# Antibody design against a DUF1876 domain-containing protein

The antibody Fv covers two neighbouring surfaces of its target, a DUF1876 domain-containing protein. The heavy chain (HC) lays CDR-H3 over strands bearing histidine and acidic side chains, while the light chain (LC) meets a helical face where charged residues surround a valine.

Target sequence: MREWTVRVSIYESGDDTHAQAVLLGDSPQHLKAEGDSHRAPDDPVVPEIGDEVAAGRALRHLAERLLVTADDDIAAVTGEDAHVRRS

Starting design: VH: EVQLVESGGGLVQPGGSLRLSCAASGFTLSDYAMHWVRQAPGKGLEWVAYINPSEGNTYYADSVKGRFTISADTSKNTAYLQMNSLRAEDTAVYYCARGKSPGGDPGRGFEYWGQGTLVTVSS VL: DIQMTQSPSSLSASVGDRVTITCRASQSVQLDLAWYQQKPGKAPKLLIYSTKDLESGVPSRFSGSRSGTDFTLTISSLQPEDFATYYCQQLYNTPLTFGQGTKVEIK

The two are predicted to dock like this:
Amino acid sequence: MREWTVRVSIYESGDDTHAQAVLLGDSPQHLKAEGDSHRAPDDPVVPEIGDEVAAGRALRHLAERLLVTADDDIAAVTGEDAHVRRS
Amino acid sequence: EVQLVESGGGLVQPGGSLRLSCAASGFTLSDYAMHWVRQAPGKGLEWVAYINPSEGNTYYADSVKGRFTISADTSKNTAYLQMNSLRAEDTAVYYCARGKSPGGDPGRGFEYWGQGTLVTVSS
Amino acid sequence: DIQMTQSPSSLSASVGDRVTITCRASQSVQLDLAWYQQKPGKAPKLLIYSTKDLESGVPSRFSGSRSGTDFTLTISSLQPEDFATYYCQQLYNTPLTFGQGTKVEIK
Repeated sequence: MREWTVRVSIYESGDDTHAQAVLLGDSPQHLKAEGDSHRAPDDPVVPEIGDEVAAGRALRHLAERLLVTADDDIAAVTGEDAHVRRS
Repeated sequence: EVQLVESGGGLVQPGGSLRLSCAASGFTLSDYAMHWVRQAPGKGLEWVAYINPSEGNTYYADSVKGRFTISADTSKNTAYLQMNSLRAEDTAVYYCARGKSPGGDPGRGFEYWGQGTLVTVSS
Repeated sequence: DIQMTQSPSSLSASVGDRVTITCRASQSVQLDLAWYQQKPGKAPKLLIYSTKDLESGVPSRFSGSRSGTDFTLTISSLQPEDFATYYCQQLYNTPLTFGQGTKVEIK
């Protein structure tokens, strides 16, 4: 069994929220990804909503980066370009 | 409204020094990665240096390492580029630019740019 | 250092043409690739970040894609305001290198 840990850090500045998701542990890549949210003037002032959106986007982007890493690793082994499905 | 305004450019002899300033408004400078990018007349873009948000770590292109120093003064919301031992090949328009998103390091692209300040290194 | 090689160096095209600009990284840069547009006497303008994400206010005729270490900027139907120089930039590792630029001119 292998276990990987993701750390999500959240930064708030005015109406903008930024999240960073970092893949930790034995994984060779130490991948990170980012996500953002912006509170429109008509939206409620509830910081947790911005946090949830930004963090969710960061995690989705991290998943995308993992698939790119898999593409690169397959290409290195086979000598051919590879495309791992990203949806 | 986010704005970046560079200043401090001018004519300098080889071996001389200049300090460029990038005055920021509309955002807290220490929340963002701040970059310097230069463009020699008629040439392409060359990334020069950046300072990361909050921790203040600095990074440089090899062409300027040891001669240029990037810094920030959060009380003035201003970034600086100290340029020492200037050479003719340092002649360029110098832009400051802000990385995308607060906490981004280095940022995923440069979302805001100043209008640039010209540095001419000539005898 | 990661080298970014743009092609072509320049191209001539007519309004309405589909334009494709390629940027090749010398090694993997993940998805950390941005595209900029620059008009004479002006600062660069961010078009695309993270390979394919459009910056706010950028028209949908601009798109970005990746195949391995090859990145492509596509303008689906060239408009008069799109005649400019385009740069790619990798933001994966310092130095955060730019491609040498592609000048798009009116035919």

All structures and binding outcomes here are computed predictions, not measurements. Numbering runs sequentially along each chain. Antibody residues are labelled HC or LC, and unlabelled residues belong to the target. Each mutant is made from, and compared with, the best design so far.

## CDR-L1 on the helix, CDR-H3 on the strands

LC L31I gives a predicted gain and is carried forward. Leucine rests against Glu64 and Val68, whereas isoleucine touches His61, Glu64 and Arg65. Branching closer to the backbone may suit this stretch of helix in the starting design.

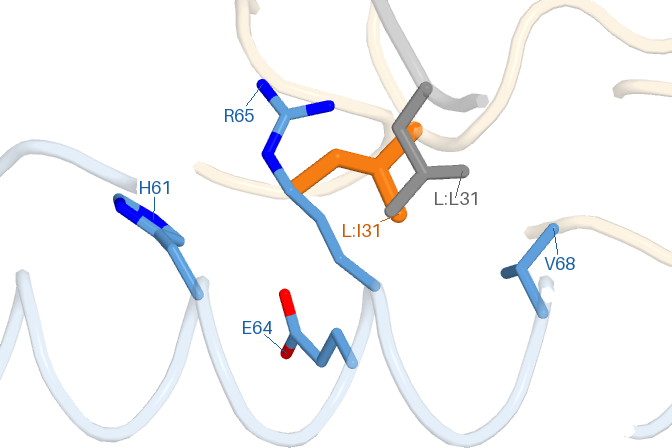
LC L31I beside His61, Glu64, Arg65 and Val68, with the old side chain gray, the new one orange and target residues blue. These views use one predicted model apiece and draw its polar contacts as dashes; the discussion ignores those that don't recur across predictions.

HC S101T/R108H leaves predicted affinity about the same and is not kept. Threonine trades serine's hydrogen bonds to Glu34 and Asp36 for packing against His18 and Glu34. Histidine still touches Glu34 but lacks arginine's salt bridges to both acids. A new bridge from HC Lys100 to Asp36 may compensate.

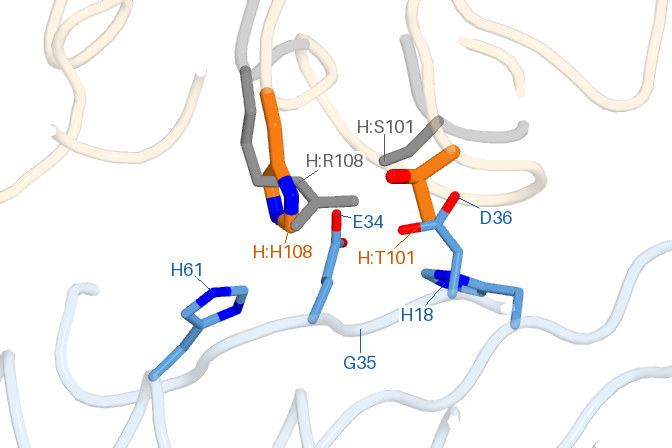
HC S101T/R108H with His18, Glu34, Gly35 and Asp36.

LC Q30H/I31L brings a large predicted loss. LC Gln30 normally lies against Arg65 and Val68, hydrogen bonding to the Arg65 backbone and to Thr69. A rigid histidine ring may not reproduce those bonds, but the mutant cannot be placed reliably, and the two mutations' effects are not separated.

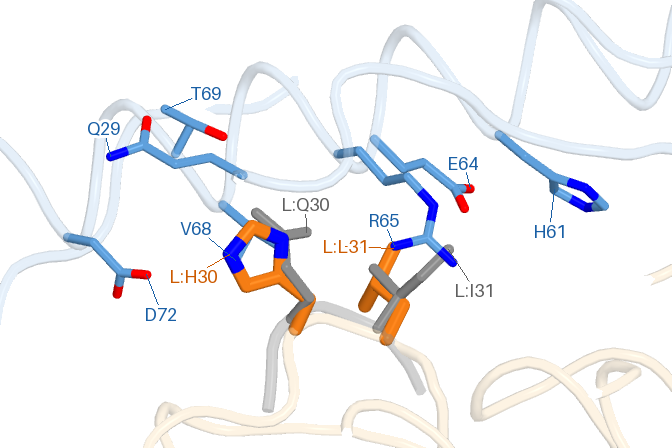
LC Q30H/I31L near His61, Glu64, Arg65, Val68 and Thr69.

HC S101F makes little predicted difference, so serine stays. The ring covers Glu34, Gly35 and Asp36 in place of serine's hydrogen bonds. HC Lys100 takes over the Asp36 salt bridge from HC Arg108, which now bonds to the Lys32 backbone and approaches the similarly charged Arg65. LC Ile31 loses His61. These gains and losses appear to cancel.

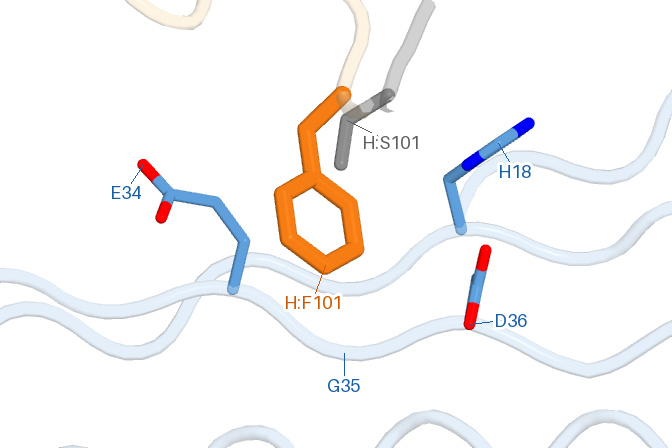
HC S101F with His18, Glu34, Gly35 and Asp36.

## Polar contacts along the helix and strands

LC S28D/D53P is predicted to destabilize the complex greatly. Beforehand, LC Ser28 hydrogen bonds to Asp72, while LC Asp53 in CDR-L2 forms a salt bridge with Arg60 and a hydrogen bond with His61. The new arrangement is uncertain, but an aspartate could repel Asp72, and proline offers neither charge nor a polar side chain.

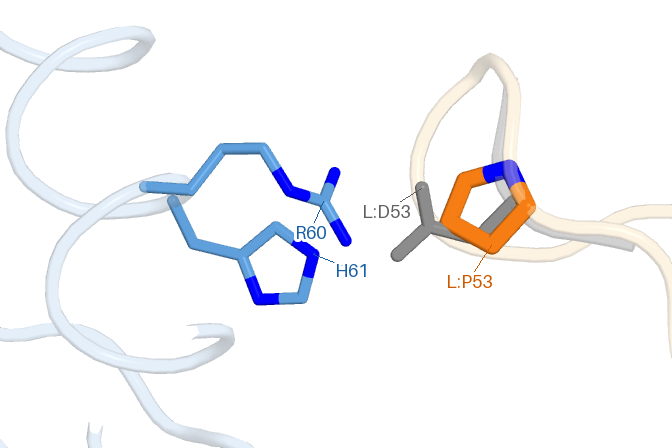
LC D53P, overlaid on the earlier design's pose, beside Arg60 and His61.

With HC S101R and LC D53N together, predicted affinity decreases sharply. No dependable structure shows whether arginine reaches serine's partners, Glu34 and Asp36. Asparagine resembles aspartate but cannot form the Arg60 salt bridge. Losing that charge could explain both LC Asp53 mutants, although each carries a second mutation.

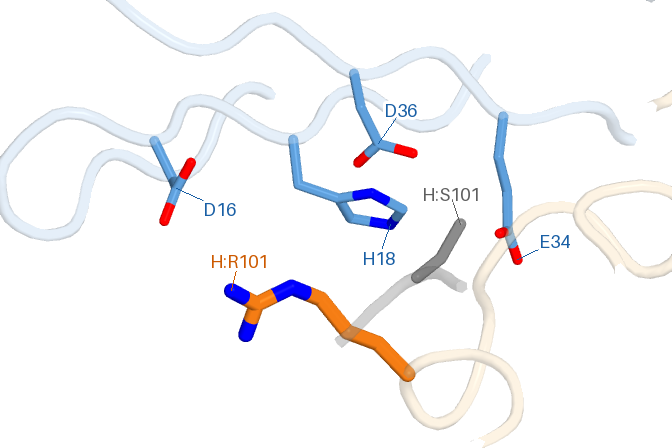
HC S101R, overlaid on the earlier design's pose, near Asp16, His18, Glu34 and Asp36.

HC S101H is expected to bind about as well as the best design so far, and is set aside. Histidine lies against Glu34 and Asp36 and retains the hydrogen bond to Asp36 only. HC Arg108 loses its Asp36 bridge and nears Arg65, costs that the added packing may offset.

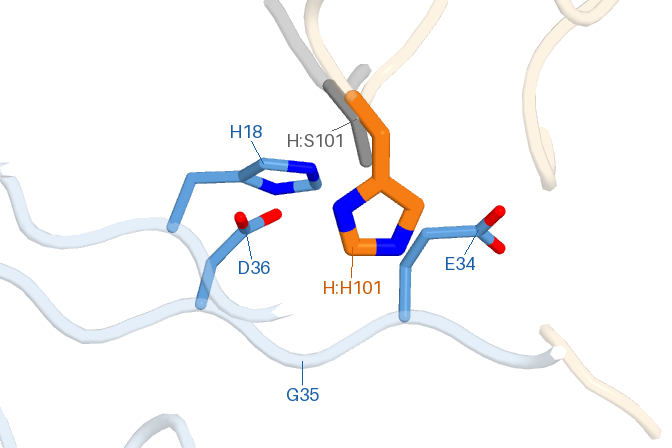
HC S101H beside His18, Glu34, Gly35 and Asp36.

HC S101I with LC S28T is expected to reduce affinity. Isoleucine touches Glu34 without serine's hydrogen bonds, and threonine only grazes Asp72. HC Arg108 loses its Glu34 packing and Asp36 bridge and sits near Arg65. The likely cost is polar contact lost on both chains with little in return.

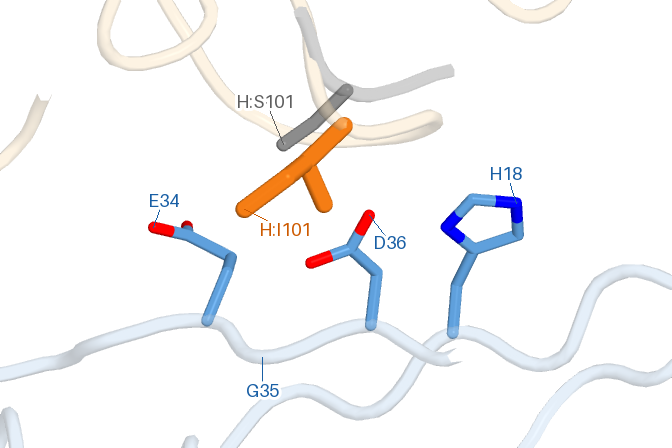
HC S101I with His18, Glu34, Gly35 and Asp36.

## The centres of CDR-L1 and CDR-H3

LC Q30T/I31L is expected to be a much weaker binder. Its contacts cannot be assigned with confidence. Threonine is polar, but may be too short to reach both the Arg65 backbone and Thr69 as glutamine does. The accompanying leucine could also contribute.

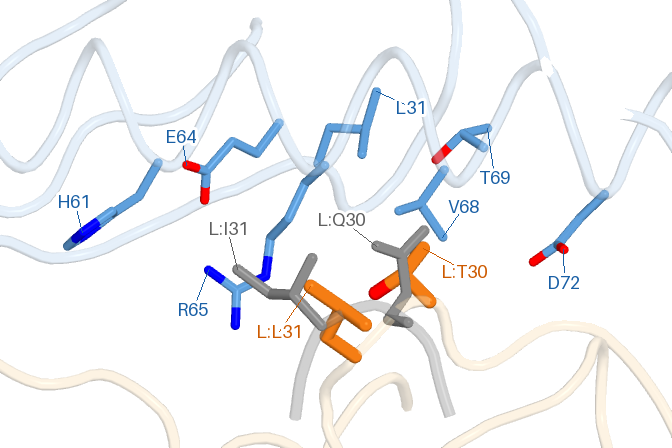
LC Q30T/I31L near His61, Glu64, Arg65, Val68 and Thr69.

HC P102Y/P106H is predicted to stabilize the complex, and both mutations are kept. HC Tyr102 rests on His18 as proline did, and neither residue at HC position 106 makes steady contact at this stage. The contacts do not explain the gain, though replacing two prolines may let the loop settle differently.

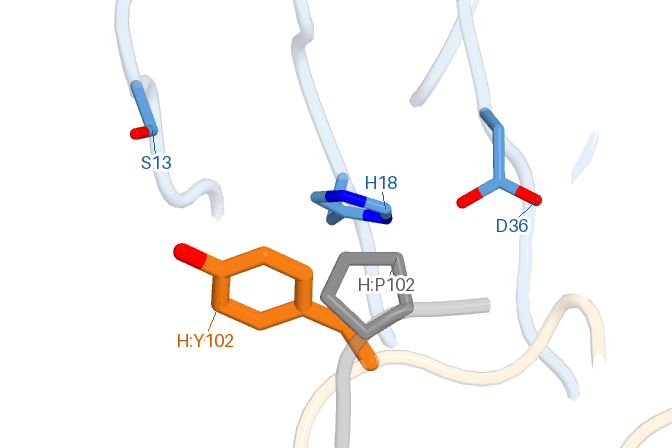
HC P102Y beside Ser13, His18 and Asp36.

LC Q30W produces a large predicted loss. The mutant has no reliable placement, but this single mutation shows that the position matters in its own right. A bulky indole probably cannot fit against Arg65 and Val68 while replacing glutamine's hydrogen bonds.

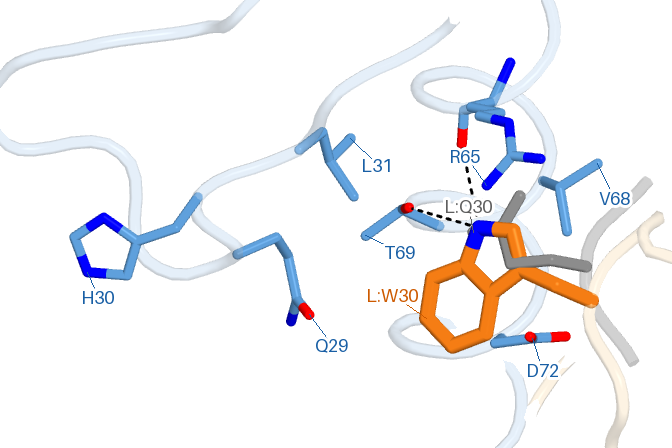
LC Q30W with Arg65, Val68, Thr69 and Asp72.

For HC Y102R with LC D32L, predicted affinity decreases steeply. The mutations remove the aromatic ring on His18 and the salt bridge from LC Asp32 to Arg65. Leaving Arg65 without that partner is a plausible cost, but the new contacts are unresolved and either mutation could be responsible.

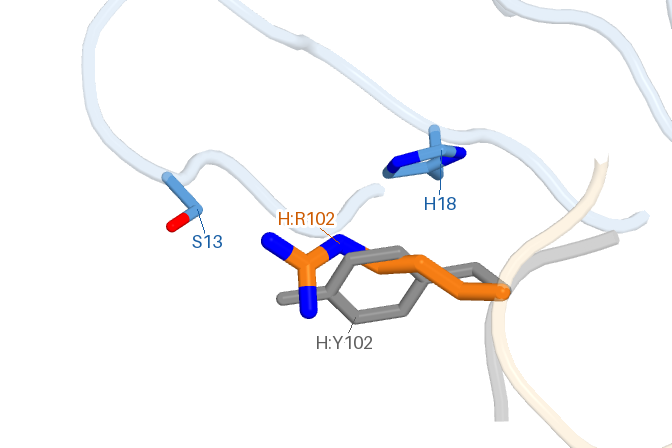
HC Y102R, overlaid on the earlier design's pose, near Ser13 and His18.

LC Q30M/I31R is predicted to destabilize the complex severely. With no trustworthy structure, the explanation rests on chemistry. Methionine has roughly glutamine's length but lacks its hydrogen-bonding amide, and arginine brings positive charge to where isoleucine touched Arg65.

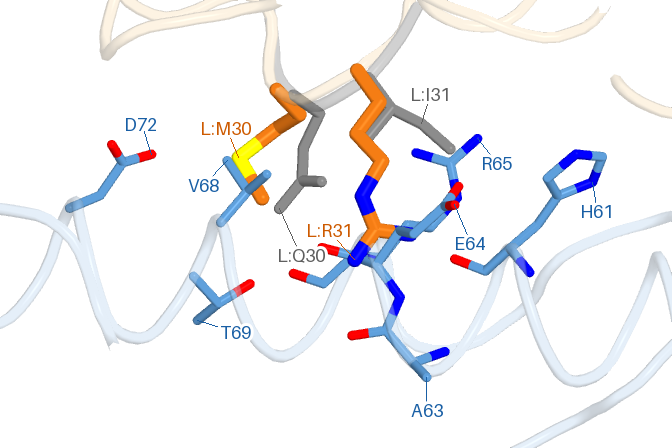
LC Q30M/I31R, overlaid on the earlier design's pose, with His61, Glu64, Arg65, Val68 and Thr69.

LC I31Y/D32E is expected to reduce affinity greatly. Tyrosine may crowd isoleucine's site at His61, Glu64 and Arg65. Glutamate keeps the negative charge, but its extra length may misalign the Arg65 bridge. Both ideas are tentative because the bound geometry is uncertain.

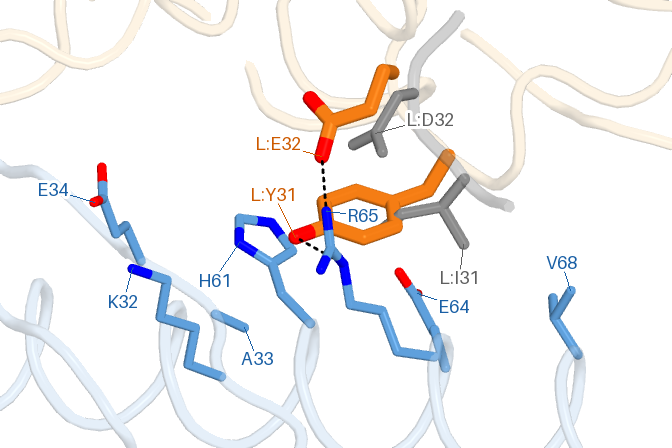
LC I31Y/D32E near Glu34, His61, Glu64, Arg65 and Val68.

LC I31L alone leaves predicted affinity essentially unchanged, and isoleucine stays. Leucine touches Glu64, Arg65 and Val68 but not His61. LC Ser50 also loses His61, and LC Asp53 loses its bonds to Arg60 and His61. The contacts do not explain why this costs so little, and isoleucine's earlier advantage may depend on the rest of the design. The result suggests that replacing LC Gln30 drove the large losses in the double mutants containing this leucine. It also cautions against treating the Arg60 bridge as essential.

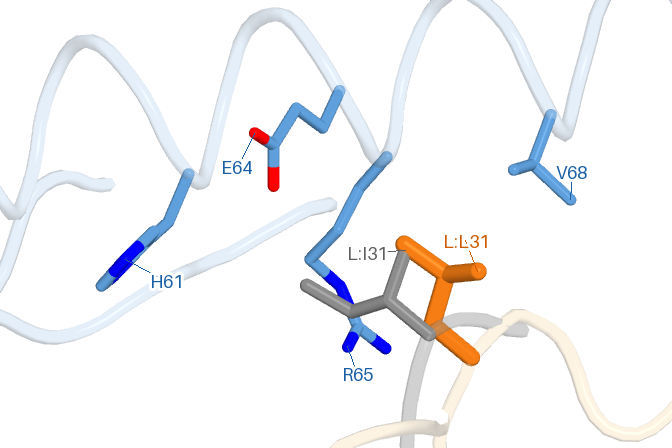
LC I31L beside His61, Glu64, Arg65 and Val68.

HC G99D/G103F is expected to enhance affinity and is adopted. Neither glycine made steady contact, nor does HC Asp99. HC Phe103, however, spreads across Tyr11, His18, Ala19, Gln20 and Glu34, and its backbone hydrogen bonds to Glu34. Nearby, HC Lys100 gains a bridge to Asp36, the HC Tyr102 backbone bonds to Glu34, and HC Asp105 bonds to Gln20, while LC Ser50 loses His61. The ring plausibly anchors the loop on the strands, although neither mutation is tested alone.

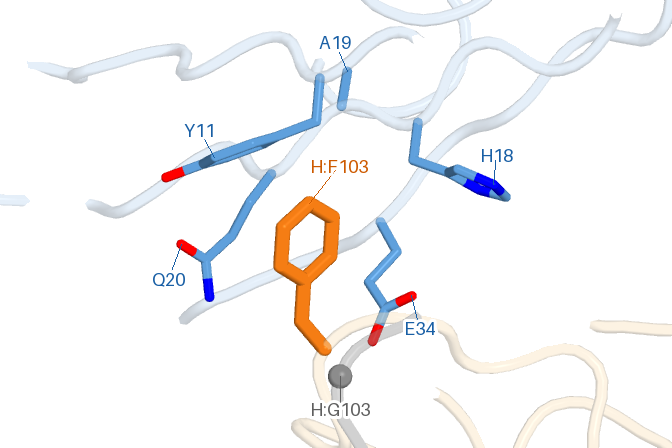
HC G103F, with the old binder overlaid on the new pose, among Tyr11, His18, Ala19, Gln20 and Glu34.

## The whole interface

The best design overall combines LC L31I with HC G99D/P102Y/G103F/P106H and is expected to be a much stronger binder than the start. In its confidently modelled interface, HC His106 now touches Arg65 and hydrogen bonds to the Lys32 backbone.

Final design: VH: EVQLVESGGGLVQPGGSLRLSCAASGFTLSDYAMHWVRQAPGKGLEWVAYINPSEGNTYYADSVKGRFTISADTSKNTAYLQMNSLRAEDTAVYYCARDKSYFGDHGRGFEYWGQGTLVTVSS VL: DIQMTQSPSSLSASVGDRVTITCRASQSVQIDLAWYQQKPGKAPKLLIYSTKDLESGVPSRFSGSRSGTDFTLTISSLQPEDFATYYCQQLYNTPLTFGQGTKVEIK

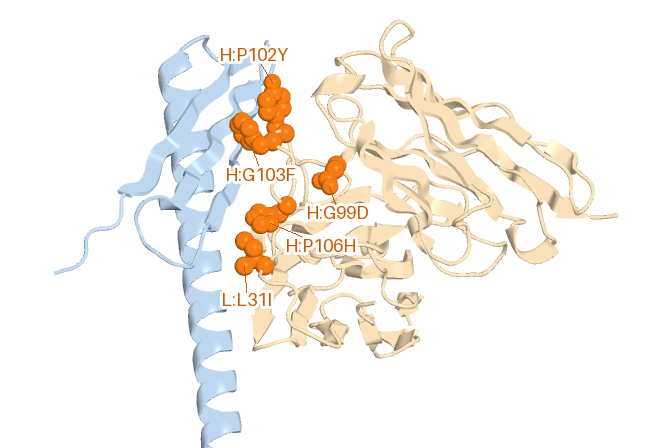
The final complex, with the target pale blue, the binder pale orange and side chains that differ from the start as orange spheres.

On the strands, the predictions favor a CDR-H3 with aromatic side chains at HC positions 102 and 103 around His18, each introduced alongside another mutation. Backbone hydrogen bonds hold Glu34, and the positive HC Lys100 and HC Arg108 complement the acidic patch at Glu34 and Asp36. HC position 101 tolerates serine, phenylalanine or histidine, with no predicted gain from the rings.

On the helix, the predictions favor keeping the amide of LC Gln30, a branched aliphatic residue at LC position 31, the small hydroxyl side chain of LC Ser28, and the aspartates at LC positions 32 and 53 facing Arg65 and Arg60. They argue most consistently against replacing LC Gln30. On the less direct evidence of paired mutations, they also disfavor bulky or positive residues at LC position 31, an acid beside Asp72, and changes to either of those LC aspartates.